Q: The target is a SecDF P1 head subdomain domain-containing protein from a Phycisphaerae bacterium, possibly just one domain of it: MRIRFILILLPLLMLGCNNSTGELFAIKPAWTMKMSGLTHYSLGNGLQIWVQESPIVTATDIKTARFVTDDLGNPAVRITLDPRGAERMSRFTEGHVSQPLAVFVDEALISAPVVTGQIGPDFLVMGLGDKSHAESFAERVGEMDLE

The starting design is an 88-residue minibinder: SERYAPIQVGLFEDEGRYFLLVQWRPRTPDSDPAEEAAGRARLAEVEARLERDPRGRRLAARLRALVAAVESGALRNPESVRVTPSDQ

Co-folded model of the target and the binder:
Amino acid sequence: MRIRFILILLPLLMLGCNNSTGELFAIKPAWTMKMSGLTHYSLGNGLQIWVQESPIVTATDIKTARFVTDDLGNPAVRITLDPRGAERMSRFTEGHVSQPLAVFVDEALISAPVVTGQIGPDFLVMGLGDKSHAESFAERVGEMDLE
Amino acid sequence: SERYAPIQVGLFEDEGRYFLLVQWRPRTPDSDPAEEAAGRARLAEVEARLERDPRGRRLAARLRALVAAVESGALRNPESVRVTPSDQ
Repeated sequence: MRIRFILILLPLLMLGCNNSTGELFAIKPAWTMKMSGLTHYSLGNGLQIWVQESPIVTATDIKTARFVTDDLGNPAVRITLDPRGAERMSRFTEGHVSQPLAVFVDEALISAPVVTGQIGPDFLVMGLGDKSHAESFAERVGEMDLE
Repeated sequence: SERYAPIQVGLFEDEGRYFLLVQWRPRTPDSDPAEEAAGRARLAEVEARLERDPRGRRLAARLRALVAAVESGALRNPESVRVTPSDQ
């Protein structure tokens, strides 16, 4: 009598969404003053920012992403966060007026908008370059199986 | 005099709501007065358009407050400023 062993390497690949998903999109706290333990970036306009690497929100917090244009045809992506991501964004930005957020797409810092008031679930992402790149980003986020 | 000039205003309409983004730059001796004049004219146009539409009036008021904060120096580093949707 012989017993056969079948090794099934099932789902390790199905669980590997953490850092890769977060690397598609992240919003990170930033300040215009030097602070210990933060990562320094120099922007092309001479602005210096110090970024906390732990994100406020990532791609996994996005409920929907839509390509939009302004009345002059300039491209952007409208992001709607899920309720948990929206709550984190709202609470953080309430105390962050006059300081930047660092916006990362595909691990690149694409913009550092200054907070002017509490940010809710809906906001715009600009700085994605041309229309094609903005459309591609919106499609990639919208096709994610993680909700 | 003003320390910053508005150089870009994006007014977006999506799903019956307005979204606004305004960009300011520091004024320097090398600043282009034509670009600054165009930015100011665009800002005024967007404010007027928002004021005429009931959906945009809260956002117009917030835009006025934002401009005042930039001009007074209460808002520092206003180079890329997002204004929240009118229903927030």

How does it sit on the target?

A: All structures and binding effects here are inferred by computation, not observed. The binder's first two strands lie against a target sheet, with Phe12 and Phe19 on its surface and Asp14, Glu15 and Arg17 forming salt bridges nearby. The binder's first helix meets the target loop carrying Asp71, while its third strand runs alongside target Pro113 to Thr116.

Q: How would you classify the effect of E15I on binding: increased, decreased or unchanged?

A: Greatly decreased, by prediction. Glu15, in a binder loop, forms a salt bridge with target Arg78. Isoleucine has no charge to offer, and the variant cannot be placed reliably on the target. The acid may also offset repulsion between binder Arg17 and that same target arginine. Glu15 stays.

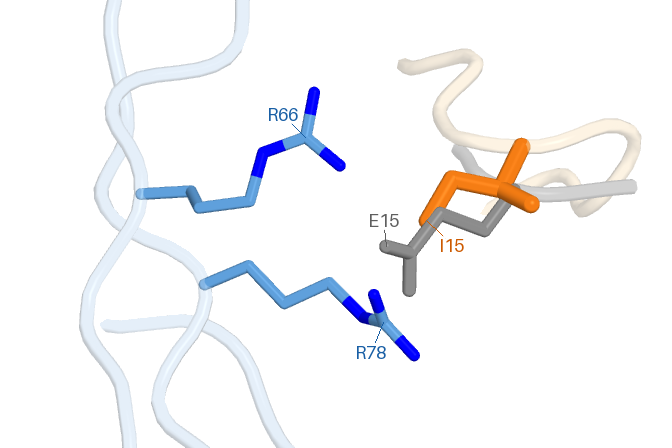
E15I near target Arg66 and Arg78, with the old side chain gray, the new one orange and target residues blue. The close-ups each come from a single predicted structure, whose polar contacts are dashed; the discussion ignores those that don't recur across predictions.

Q: Can you tell me whether F12K improves or worsens binding?

A: It is predicted to worsen it sharply. Phe12, on the binder's first strand, rests against target Val68, Thr69, Asp70, Ala76, Leu124 and Met126. With lysine, no dependable binding arrangement emerges, probably because a flexible, charged chain is a poor cover for this largely nonpolar patch.

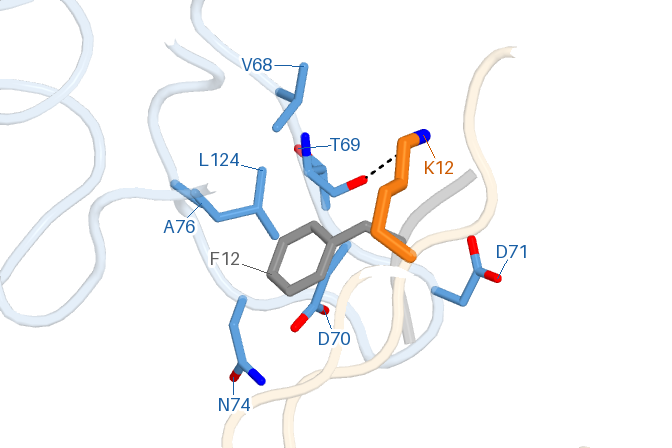
F12K among target Val68, Thr69, Asp70, Ala76 and Leu124.

Q: Which better describes the R42L variant: a stronger binder than the best design so far, or a weaker one?

A: A much weaker one, as modelled. From the binder's first helix, Arg42 forms a salt bridge with target Asp71 and leans on target Leu72. Leucine could supply nonpolar contact but no charge pairing, and the variant's placement becomes uncertain.

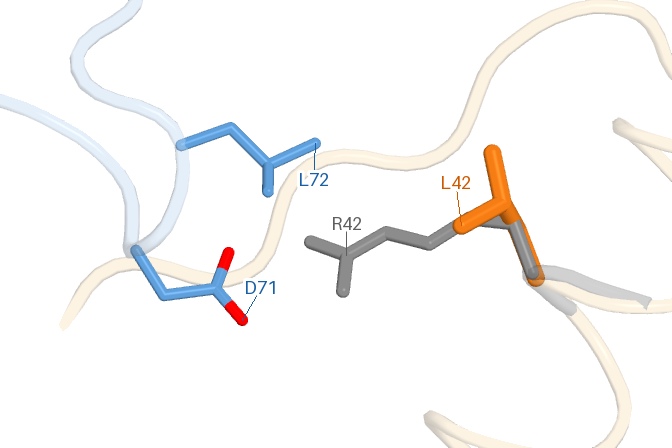
R42L laid onto the earlier design's pose, beside target Asp71 and Leu72.

Q: Assume R42N is introduced instead. Is binding predicted to drop?

A: Yes, it is predicted to drop steeply, again without a convincing bound structure. Asparagine is polar but short and neutral. Together with leucine, it suggests that this position needs arginine's reach, its charge or both to engage target Asp71.

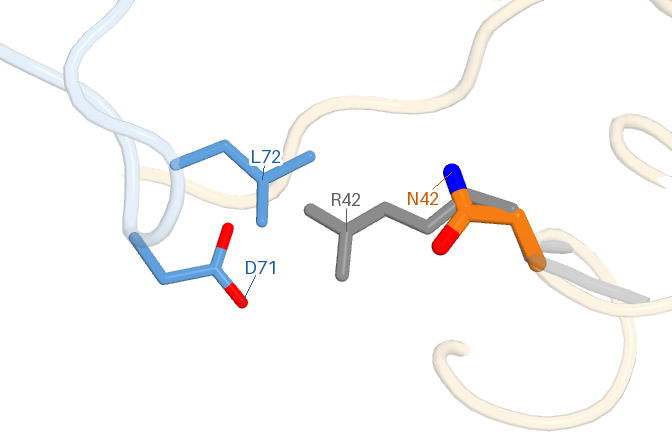
R42N laid onto the earlier design's pose, beside target Asp71 and Leu72.

Q: Would leaving A5S off the panel mean missing a better binder?

A: No, predicted binding is about the same. Neither alanine nor serine at this spot early in the binder's first strand keeps any contact with the target. The starting design remains the best design so far.

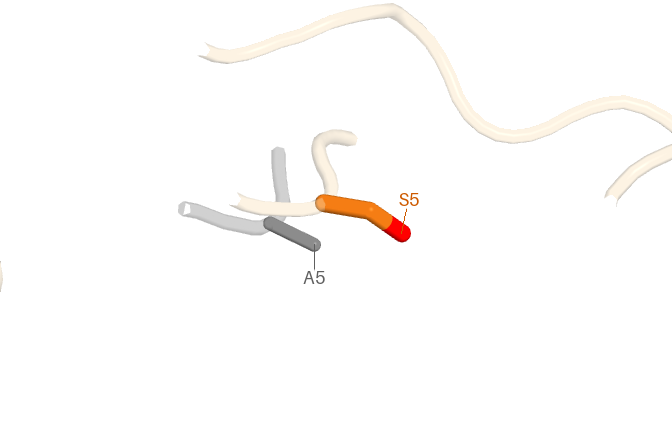
A5S, with no target residue close enough to draw.

Q: Is binding increased, decreased or unchanged with L11Y?

A: Predicted binding is greatly decreased. Leu11, on the binder's first strand, shares a backbone hydrogen bond with target Asp71. Tyrosine has the same backbone, yet the variant finds no reliable fit, so that contact doesn't explain the result. Perhaps the larger ring disturbs the strand's position.

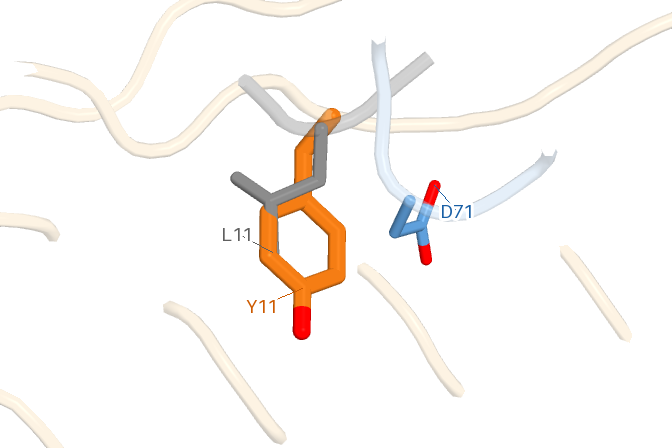
L11Y next to target Asp71.

Q: Does R82L improve or worsen binding?

A: It improves predicted binding. Arg82, on the binder's third strand, lies against target Phe123 and makes hydrogen bonds, involving backbone atoms, with target Thr116 and Leu124. Leucine instead nestles against Phe123 and Leu124, nonpolar neighbours that plausibly suit it better than a charge. Elsewhere, binder Arg17 gains packing with target Asp122, and binder Asn77 with target Leu47. R82L is carried forward.

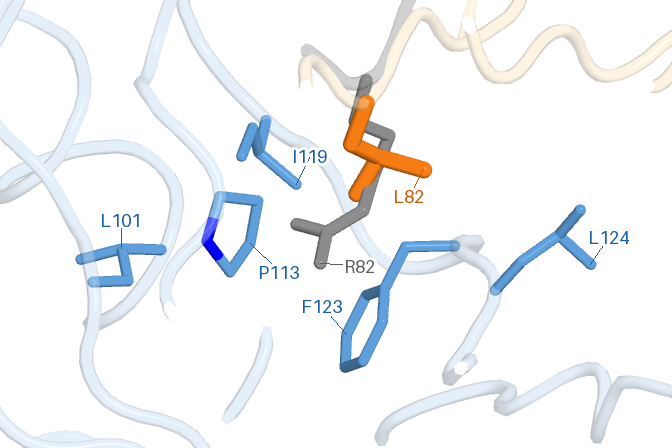
R82L among target Leu101, Pro113, Ile119, Phe123 and Leu124.

Q: Is the S80N variant stronger or weaker than the best design so far?

A: Neither; it is expected to bind equivalently. Both residues keep the backbone hydrogen bond linking the binder's third strand to target Val114. Asparagine adds contact with target Pro113, and binder Asp14 settles against target Arg78, without evident benefit. Ser80 stays.

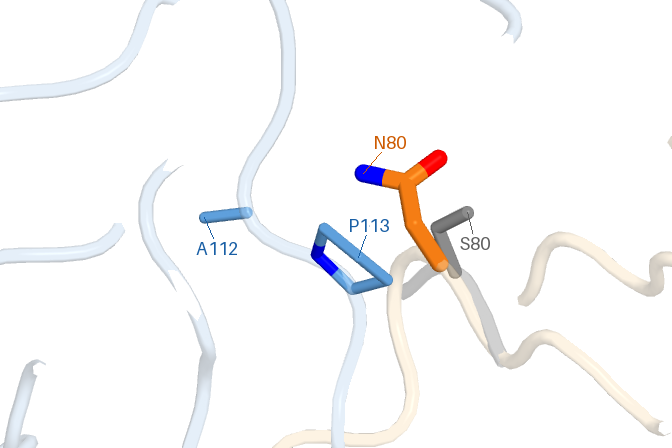
S80N beside target Ala112 and Pro113.

Q: Suppose L21A is introduced. Is binding predicted to drop?

A: No, it's predicted to rise. On the binder's second strand, alanine touches target Met126 as leucine does, so the larger side chain appears unnecessary. Binder Asn77 gains contact with target Thr32, while binder Glu79 loses its hydrogen bond to target Asn45. These shifts don't clearly explain the gain. L21A is kept.

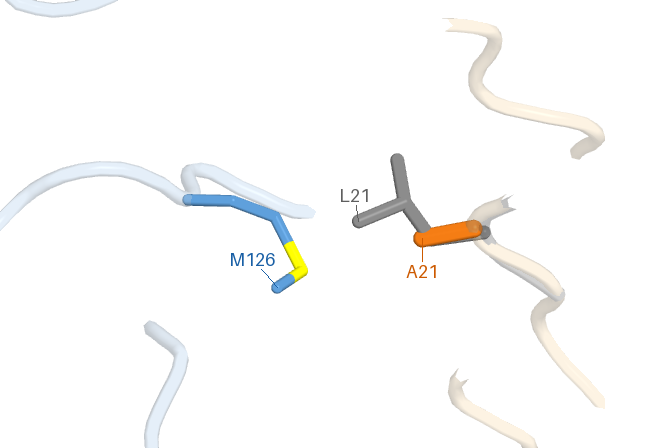
L21A beside target Met126.

Q: If I skip L66K, would I miss a better binder?

A: No, computed binding declines. Leu66, on the binder's second helix, only grazes target Thr116, and lysine makes no lasting contact. Binder Leu75 gains contact with that threonine, but the backbone hydrogen bond between binder Ser80 and target Val114 disappears. Leu66 may help position the third strand, and it stays.

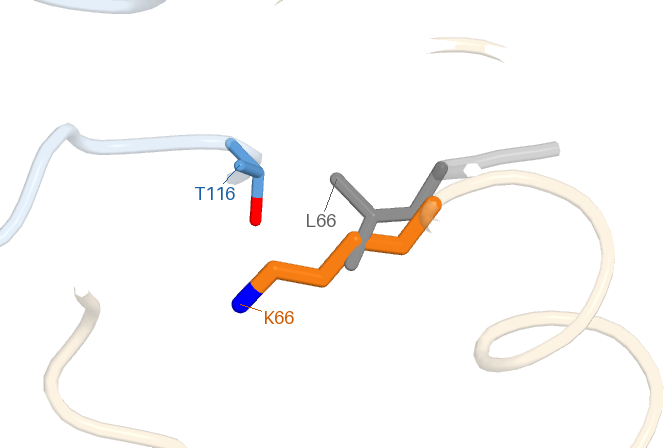
L66K near target Thr116.

Q: How would you classify binding with T84S: increased, decreased or unchanged?

A: Increased, by prediction. In the loop after the binder's third strand, Thr84 rests on target Phe123, whereas serine hydrogen-bonds to the backbone of target Gln118. Binder Leu82 trades target Leu124 for Pro113 and gains backbone hydrogen bonds with target Val114 and Thr116, while binder Asn77 loses target Thr32. Removing the methyl group may let the backbones pair more closely. T84S is carried forward.

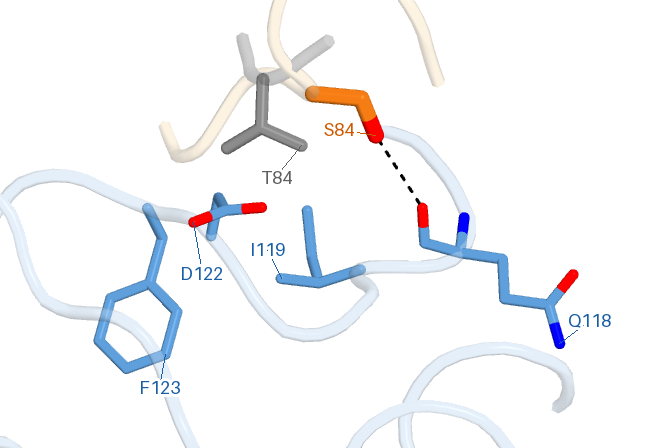
T84S among target Gln118, Ile119, Asp122 and Phe123.

Q: Can you tell me whether E79L and V83L together improve or worsen binding?

A: They are predicted to improve it. In the loop before the binder's third strand, Glu79 just brushes target Asn45, while leucine lies against both Asn45 and Leu47, a plausible nonpolar gain. On the strand, Val83 skims target Thr116 and Ile119, and leucine skims only Thr116.

Binder Glu15 and Arg49 gain packing with target Arg66 and Asp71, respectively. Binder Ser84 gains a hydrogen bond to the backbone of target Asp122, though binder Leu82 loses its bonds to target Val114 and Thr116. Both mutations are kept, and neither can be credited alone.

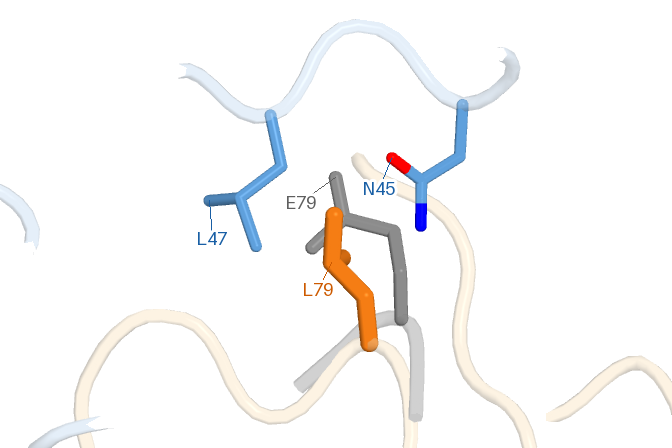
E79L beside target Asn45 and Leu47.

Q: Which better describes the N77V variant: stronger or weaker?

A: Weaker, as modelled. Asn77, in a binder loop, sits against target Thr32 and Leu47. Valine makes only glancing contact with target Thr32, Ser98 and Val114, and binder Arg49 loses its packing against target Asp71. Asparagine's shape or polarity probably suits this loop better, and it stays.

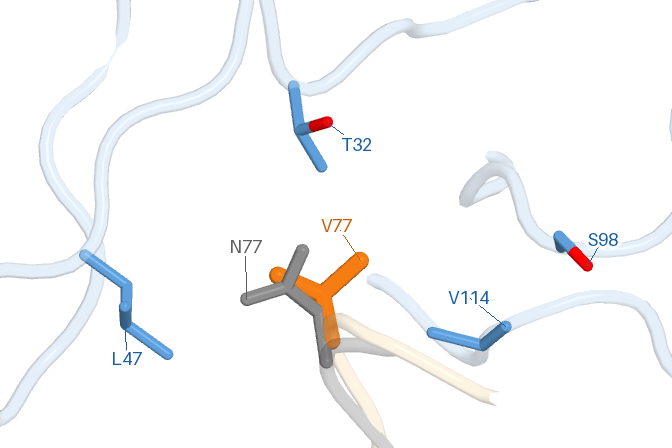
N77V among target Thr32, Leu47, Ser98 and Val114.

Q: Assume V81K is introduced. Is binding predicted to drop?

A: Yes, the predicted drop is large. Val81, on the binder's third strand, rests on target Thr116, and lysine reaches both Thr116 and Val114. Binder Asp14 shifts its packing from target Arg66 to Arg78, and binder Leu82 gains target Leu124, but binder Arg17 and Arg49 lose packing with target Asp122 and Asp71, respectively. The longer side chain may unsettle the wider interface despite its added local contact.

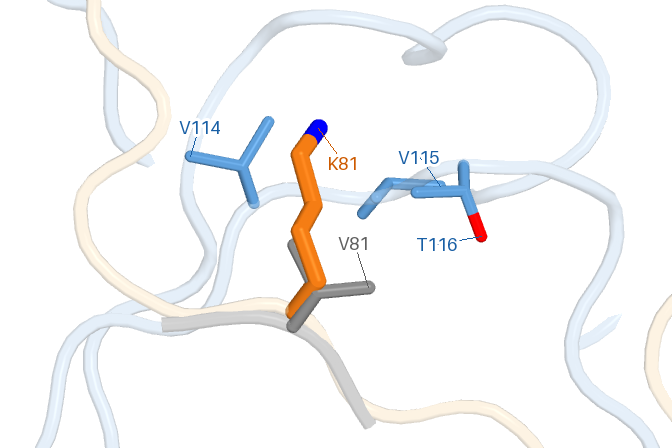
V81K beside target Val114, Val115 and Thr116.

Q: Would passing over L79Q mean missing a better binder?

A: No, it is expected to bind about the same. In this binder loop, glutamine lies against target Asn45 and Leu47 just as leucine does, so a strictly nonpolar side chain seems unnecessary. Leu79 stays.

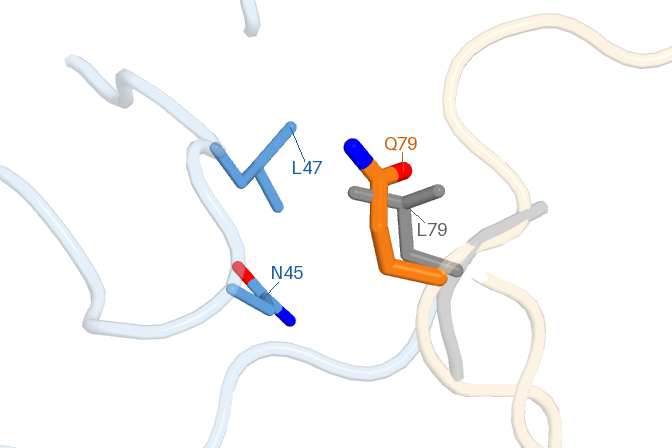
L79Q beside target Asn45 and Leu47.

Q: Does L82I leave binding increased, decreased or unchanged?

A: Essentially unchanged, by prediction. On the binder's third strand, leucine contacts target Pro113, while isoleucine contacts target Leu124. Binder Leu79 also loses its packing against target Asn45. This nonpolar site appears to accept either shape, and Leu82 stays.

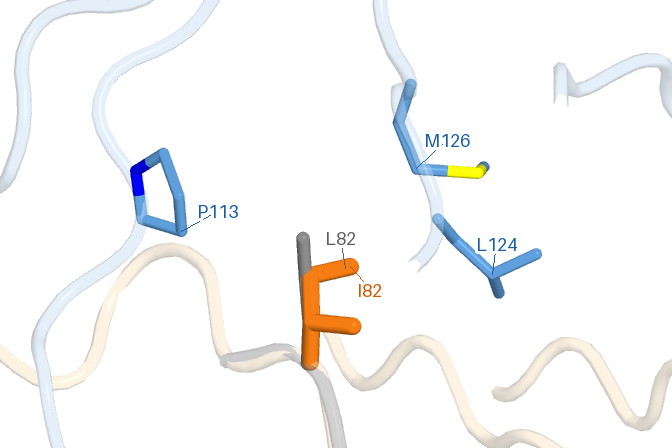
L82I among target Pro113, Leu124 and Met126.

Q: Does V81L improve or worsen binding?

A: It is predicted to worsen it greatly. Leucine keeps the third strand's contact with target Thr116, but binder Asp14, Arg49 and Ser86 lose packing with target Arg66, Asp71 and Pro121, respectively. Since lysine also fares badly here, charge alone can't be the reason. Valine's compact, beta-branched shape, well suited to strands, is the likelier requirement.

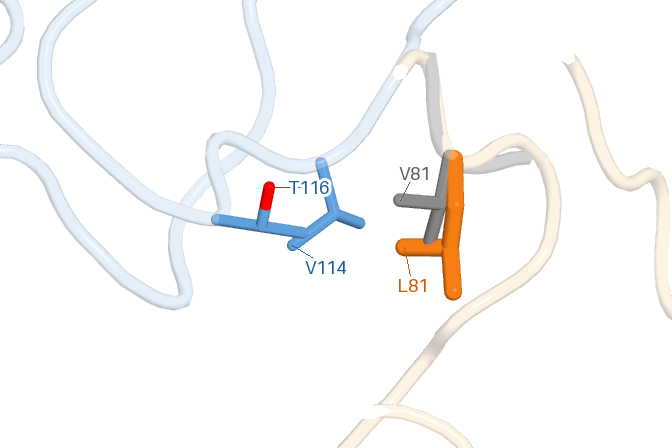
V81L beside target Val114 and Thr116.

Q: Is the P78S variant a stronger or weaker binder than the best design so far?

A: A far weaker one, by prediction. Pro78, in the loop before the binder's third strand, only brushes target Val114, and serine holds no contact. Binder Asp14, Arg49 and Asn77 lose packing with target Arg66, Asp71 and Leu47, respectively. Proline's rigid ring probably holds the loop in a useful shape, and it stays.

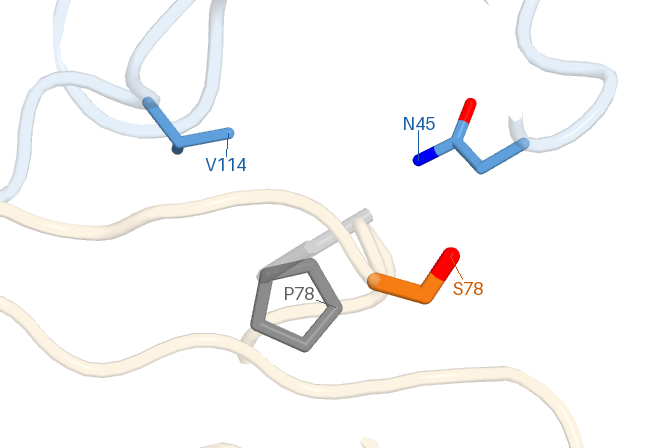
P78S near target Asn45 and Val114.

Q: Which design is best overall?

A: The one carrying L21A, E79L, R82L, V83L and T84S. It is predicted to bind far better than the start, with a confidently modelled interface.

Its sequence is: SERYAPIQVGLFEDEGRYFLAVQWRPRTPDSDPAEEAAGRARLAEVEARLERDPRGRRLAARLRALVAAVESGALRNPLSVLLSPSDQ

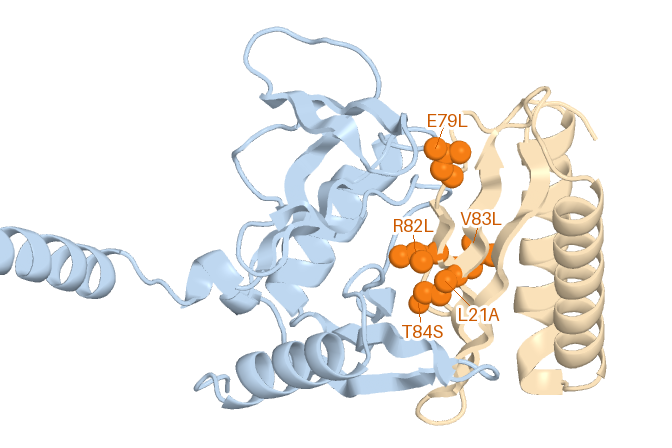
The whole final complex, with the target pale blue, the binder pale orange and side chains that differ from the start as orange spheres.

Q: What does this target want from a binder?

A: The predictions favor nonpolar cover flanked by matching charges. Binder Phe12 covers the patch around target Val68, Ala76 and Leu124, an acid at binder position 15 pairs with target Arg78, and binder Arg42 reaches target Asp71. Binder Asp14, Arg17, Phe19 and Arg49 support this face, though no variant tests them.

Along the binder's third strand, the predictions favor backbone pairing from position 80 to target Val114, a compact valine at 81, and leucine or isoleucine at 82. They also favor leucine or glutamine at binder position 79, a small serine at 84 and alanine at 21.

They argue against removing the charges at binder positions 15 and 42, placing lysine at 12 or 66, or lengthening the side chain at 81. They also favor keeping binder Leu11, Asn77 and Pro78, which may matter as much for the binder's shape as for what they touch.